Target, the anti-sigma B factor antagonist from Bacillaceae (possibly one domain of it): MLEINSTSVADKSMTVFLSGYIDITTASILTTYVEQLDELHHKTLSLNFKDVSFIDSTGIGAILKIIFSSQDQDFEVKLEEMSTELKDILEMVGVFRILEAVQRD

Starting binder: SIEREVAKHLRAFIDTAKTILEYGGEEAPEELKAFGKVAVATMRRFFRENLGDLSDEEVREEMRRLAPEEFEEFMRLVQ

All structures and all effects on binding described here were computed; none was measured.

### Trial 1: H9L and E31A

The first trial paired two swaps in the starting binder. H9, on helix 1, lay against the target's I24. E31, on helix 2, rested on the target's V93, G94 and R97 and formed a salt bridge with R97. Together, H9L and E31A were predicted to weaken binding to the target greatly, and the starting binder remained the running best. The model did not settle on a reliable placement for this variant, so its contacts could not be read. One plausible factor is that alanine has no charge with which to hold R97.

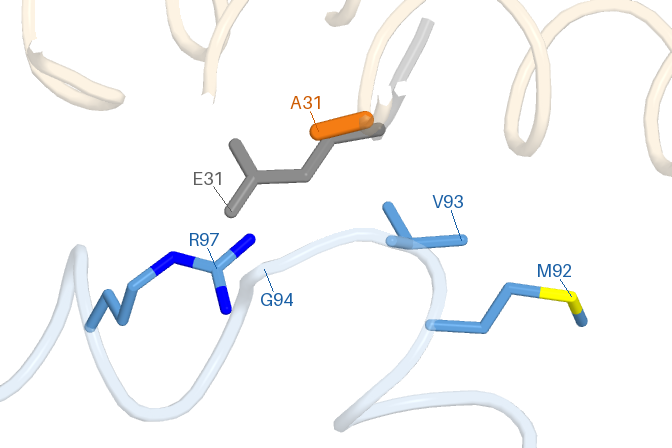
Close-up of E31A, with the old side chain in gray, the new one in orange and the target's M92, V93, G94 and R97 in blue. These views use one predicted model apiece and draw its polar contacts as dashes; some don't hold up in repeat predictions, and the text doesn't count them.

### Trial 2: F13L and F35L

Both swaps replaced a phenylalanine with leucine. F13, on helix 1, covered the target's S57 and T58, while F35, on helix 2, sat against S57 and V93. It seemed, by prediction, that the F13L/F35L variant would bind the target far less strongly than the running best, and it was dropped. L13 only grazed S57, and L35 only grazed V93. Leucine is smaller than phenylalanine and lacks its flat ring, which probably cost contact area, though the pair does not show which position mattered more.

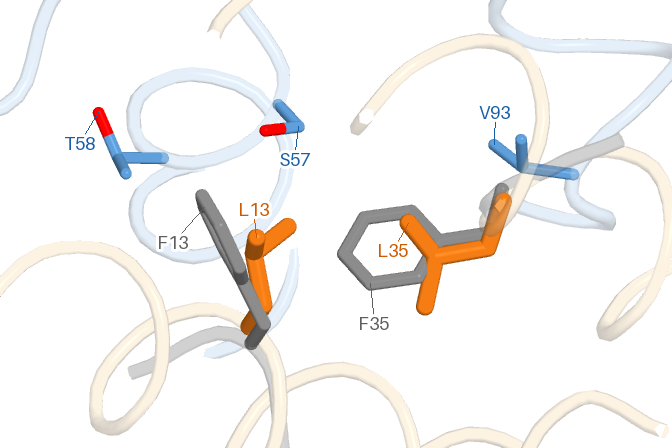
Close-up of F13L and F35L beside the target's S57, T58 and V93.

### Trial 3: G24Q and R45V

G24, near the end of helix 1, made only slight contact with the target's R97. R45, on helix 2, lay along the target's F54. The predicted status of G24Q with R45V was affinity much diminished versus the running best, which stayed in place. Q24 skimmed R97 and I98, but V45 held no lasting contact with the target. Elsewhere, the binder's Y23 lost its backbone hydrogen bond to R97, and E27 and E31 lost contacts with R97 and G94 respectively. Valine was probably too short to replace arginine's reach to F54.

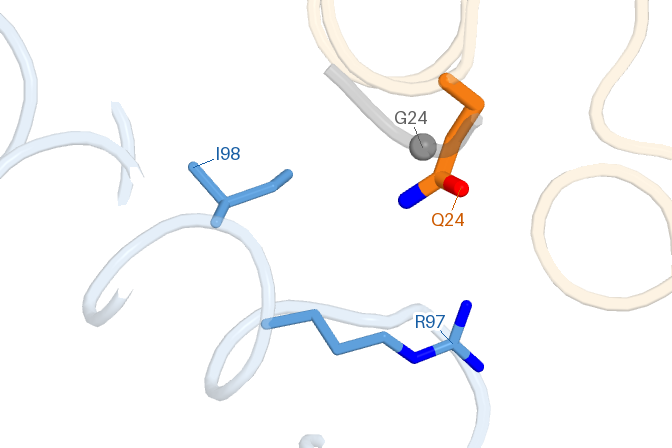
Close-up of G24Q beside the target's R97 and I98.

### Trial 4: F13E and E31K

This trial returned to two positions already varied. In the running best, F13 covered the target's S57 and T58, and E31 touched V93, G94 and R97, with a salt bridge to R97. F13E and E31K in the binder were expected to raise affinity for the target, so both were carried forward. E13 formed a hydrogen bond with S57, a polar match that phenylalanine could not offer. K31 kept V93 and G94 but placed a positive charge near the positive R97, so the contacts do not explain how it might have helped. No variant separated the two swaps.

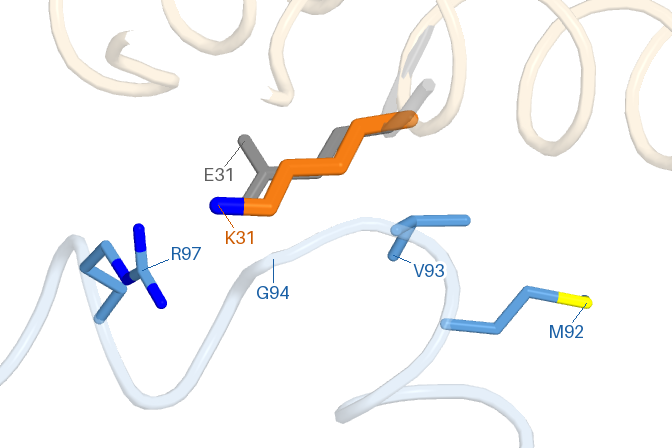
Close-up of E31K beside the target's M92, V93, G94 and R97.

### Trial 5: E13R and K31S

The same two positions changed again, now from E13, hydrogen-bonded to the target's S57, and K31, resting on V93 and G94. E13R with K31S was predicted to weaken binding to the target by a wide margin, and the design from trial 4 remained the running best. R13 formed hydrogen bonds with S57 and T58. S31 touched V93 and formed hydrogen bonds with its backbone and with R97. The binder's E27 regained R97, while Y23 lost A101. These contacts looked ample, and they do not explain so large a predicted loss.

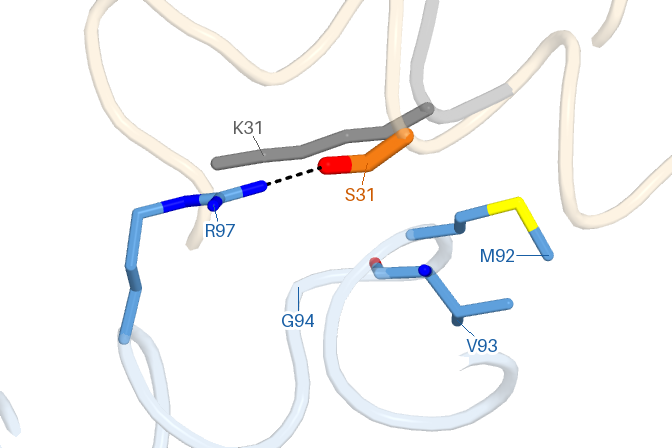
Close-up of K31S beside the target's M92, V93, G94 and R97.

### Trial 6: A34S and F35L

These neighbors sit on helix 2. A34 lay against the target's M92, and F35 against S57 and V93. It seemed from the prediction that the A34S/F35L variant would bind the target far less strongly than the running best, and neither swap was kept. S34 still met M92, but L35 merely brushed S57 and V93. K31 moved away from R97 and gained a hydrogen bond to the backbone of the target's E91. The likeliest visible cause was the loss of phenylalanine's broad ring, although A34S cannot be cleared.

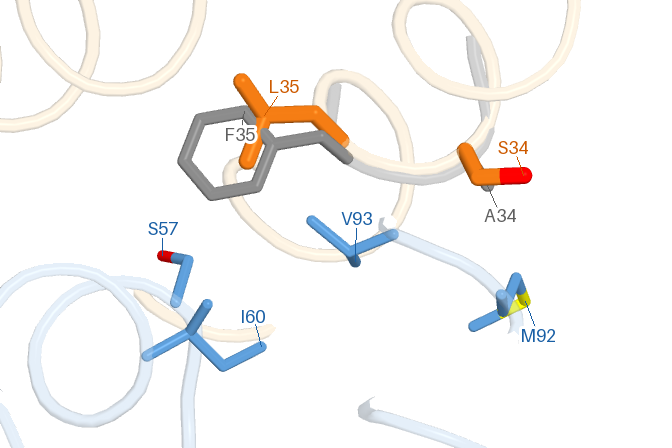
Close-up of A34S and F35L beside the target's S57, I60, M92 and V93.

### Trial 7: E27S and A34K

E27, in the loop between the helices, formed a salt bridge with the target's R97. A34, on helix 2, lay against M92. The predicted status of E27S with A34K was affinity much diminished versus the running best, which did not change. S27 had no lasting contact with the target, while K34 still reached M92. The whole binder shifted: K8 and A12 gained contacts, but T19 and Y23 lost F68, and Y23 also lost A101. Serine carries no charge to pair with R97, which may have contributed.

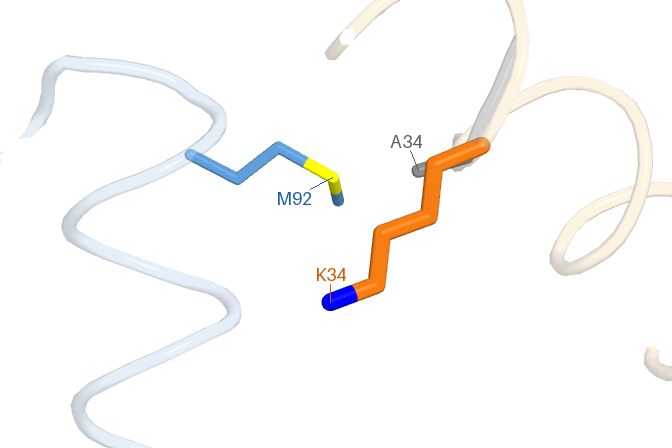
Close-up of A34K beside the target's M92, with the old binder laid onto the new pose.

### Trial 8: I20M and V38G

I20, on helix 1, touched the target's V93 and I98 only lightly. V38, on helix 2, sat against D56 and S57. I20M and V38G in the binder were expected to lower affinity for the target sharply, and the running best stood. The binder took up a different pose, in which M20 met M92 and G38 only skimmed F54. Glycine has no side chain with which to replace valine's contacts, a probable part of the loss.

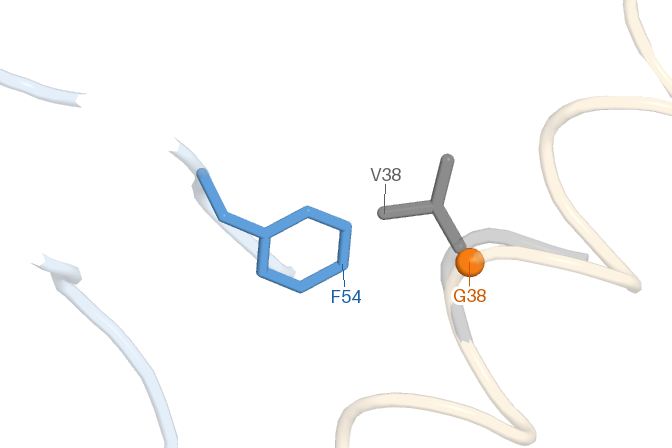
Close-up of V38G beside the target's F54, with the old binder laid onto the new pose.

### Trial 9: E27R and R45K

E27, in the loop, again began with its salt bridge to the target's R97, and R45, on helix 2, with its contact along F54. E27R with R45K was predicted to weaken binding to the target severely, so the running best was retained. R27 found no lasting contact. K45 gave up F54 but formed a salt bridge with the target's D23. The new pairing evidently did not compensate, perhaps because E27R set a positive charge where a negative one had matched R97.

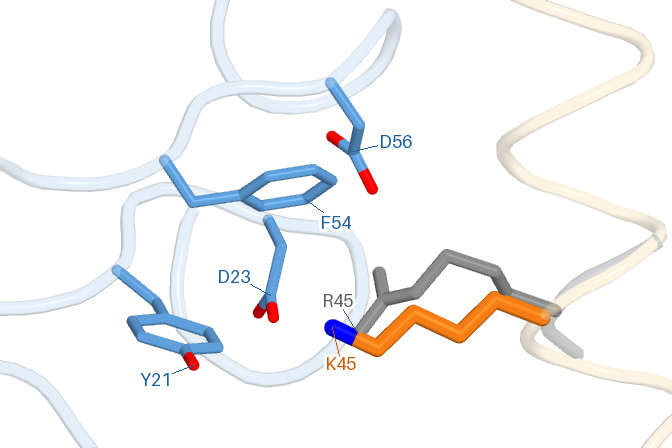
Close-up of R45K beside the target's Y21, D23, F54 and D56.

### Trial 10: G24Y and A39Q

G24, on helix 1, just touched the target's R97, and A39, on helix 2, just touched S57. It seemed, by prediction, that the G24Y/A39Q variant would bind the target about as strongly as the running best, and it was not carried forward. Y24 covered G94, R97 and I98 and formed a hydrogen bond to the backbone of G94. Q39 still only grazed S57. F35 gained I60, and K31 no longer sat close to R97. Why these added contacts brought no predicted gain is unclear.

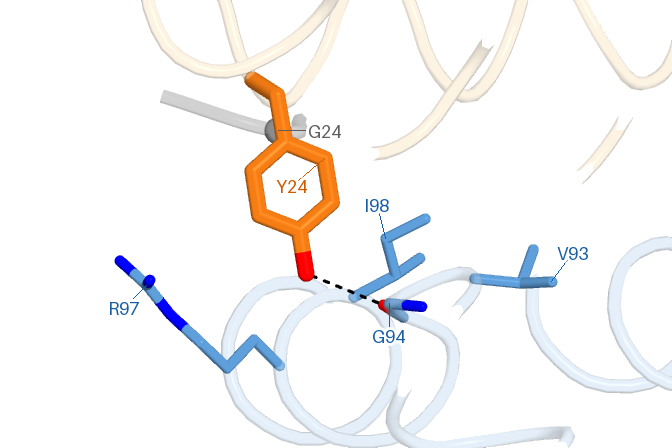
Close-up of G24Y beside the target's V93, G94, R97 and I98.

### Trial 11: E13P and E27T

E13, on helix 1, held a hydrogen bond to the target's S57, and E27, in the loop, a salt bridge to R97. The predicted status of E13P with E27T was affinity much diminished versus the running best, which was kept. P13 only brushed S57, and T27 had no lasting contact. Both polar links were therefore gone. Proline also tends to disrupt a helix, which may have added to the damage.

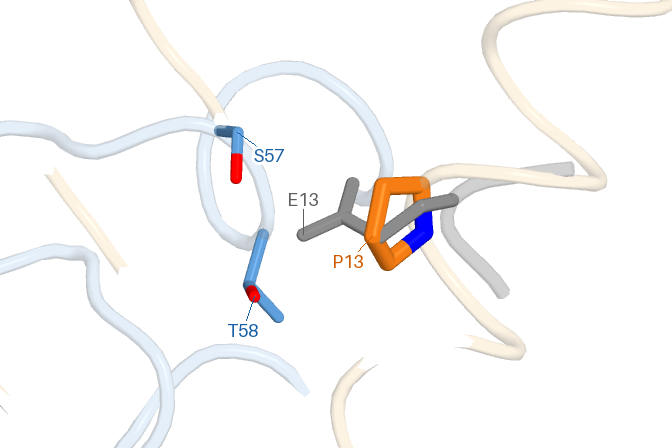
Close-up of E13P beside the target's S57 and T58.

### Trial 12: H9L and V40L

H9L returned, this time beside V40L. H9, on helix 1, lay against the target's I24, while V40, on helix 2, had no lasting contact with the target. H9L and V40L in the binder were expected to raise affinity for the target, and both joined the running best. L9 still met I24, and L40 remained out of contact. Y23 lost A101, and K31 no longer crowded R97. A nonpolar leucine probably suited isoleucine better than histidine did, but the share due to V40L is unknown.

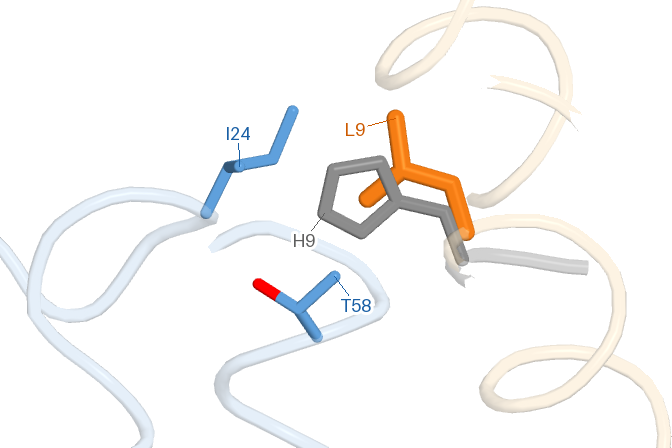
Close-up of H9L beside the target's I24 and T58.

### Trial 13: E13R and F35L

Both swaps had been tried before, with other partners. E13 was hydrogen-bonded to the target's S57, and F35 lay against S57, I60 and V93. E13R with F35L was predicted to weaken binding to the target greatly, leaving the design from trial 12 as the running best. The model gave no dependable placement, so no new contacts can be described. Losing the phenylalanine ring is a reasonable suspect, but E13R changed at the same time.

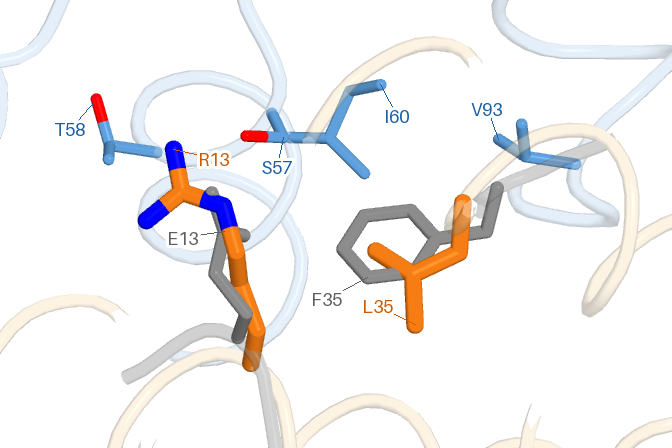
Close-up of E13R and F35L beside the target's S57, T58, I60 and V93, with the variant laid onto the earlier design's pose.

### Trial 14: A34V and A39P

On helix 2, A34 rested on the target's M92, and A39 lightly touched S57. It seemed from the prediction that the A34V/A39P variant would bind the target far less strongly than the running best, and it was set aside. Again the modelled placement was unreliable, which left no contacts to compare. Proline within helix 2 probably disturbed the helix itself, though A34V may also have contributed.

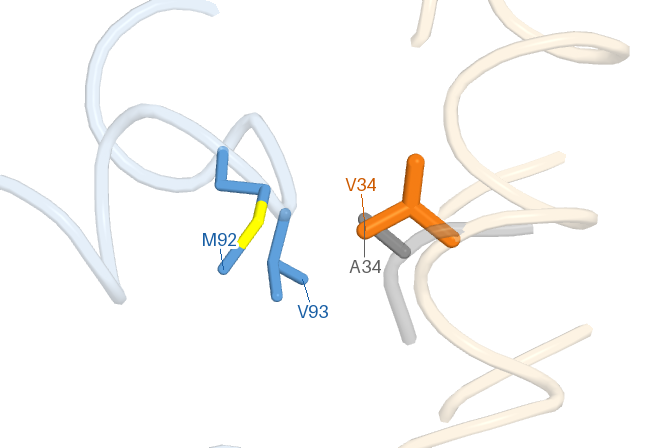
Close-up of A34V beside the target's M92 and V93.

### Trial 15: L9M and F46Y

L9, on helix 1, and F46, on helix 2, both lay against the target's I24. The predicted status of L9M with F46Y was affinity diminished versus the running best, which was retained. M9 kept I24, but Y46 only skimmed it. T16 lost G61, and T42 lost I24. Tyrosine's added hydroxyl may have suited nonpolar I24 less well, though L9M could share the blame.

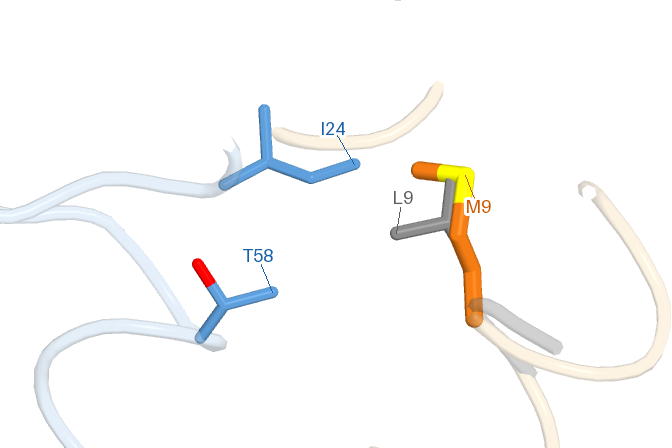
Close-up of L9M beside the target's I24 and T58.

### Trial 16: L9N and A39K

L9, on helix 1, covered the target's I24, and A39, on helix 2, made slight contact with S57. L9N and A39K in the binder were expected to leave affinity for the target intact, and the running best was not replaced. N9 kept I24 and added a hydrogen bond to T58, while K39 rested on S57. E13 gained contact with S57 and hydrogen bonds to T58 and its backbone, but T16 lost G61. New polar contacts may have offset the loss of nonpolar character at position 9.

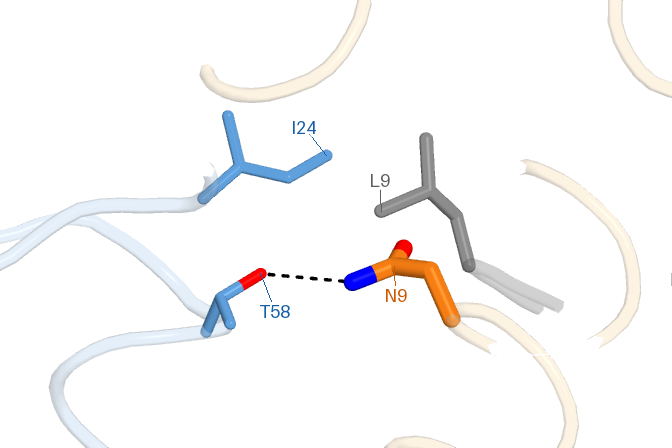
Close-up of L9N beside the target's I24 and T58.

### The overall best

The overall best was the design from trial 12, which carried H9L, F13E, E31K and V40L. It was predicted to bind far more strongly than the starting binder.

Final binder: SIEREVAKLLRAEIDTAKTILEYGGEEAPEKLKAFGKVALATMRRFFRENLGDLSDEEVREEMRRLAPEEFEEFMRLVQ

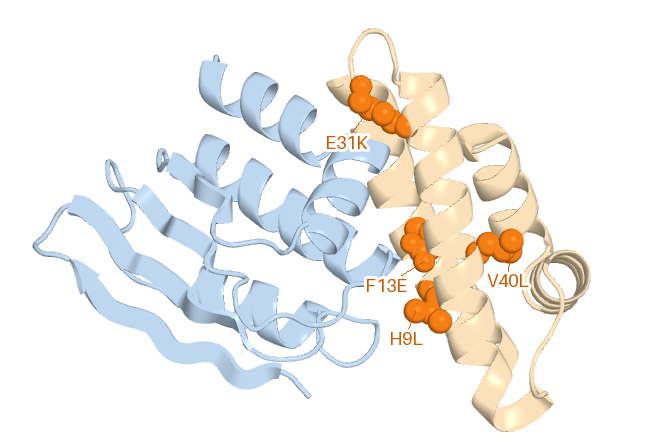
The whole final complex, with the target in pale blue, the binder in pale orange and the side chains that differ from the start as orange spheres.

### What this target wants from a binder

The predictions favor a broad aromatic side chain at F35, against the target's S57, I60 and V93; leucine there accompanied a large loss each time, though always with another swap. They also favor keeping A34 small beside M92, V38 against D56 and S57, and R45 along F54, with the same doubt about partners.

At position 13, glutamate facing S57 appeared in the best design, while leucine, arginine and proline all came with large losses. Lysine at 31 did well alongside E13, although its contacts do not show why. Position 9 was more tolerant: leucine suited I24, and asparagine held level by adding a polar contact. E27 is best left acidic, since every replacement lost its link to R97 and fared far worse, although that link is absent from the final interface.

Position 39 accepted glutamine or lysine, but proline within either helix is best avoided.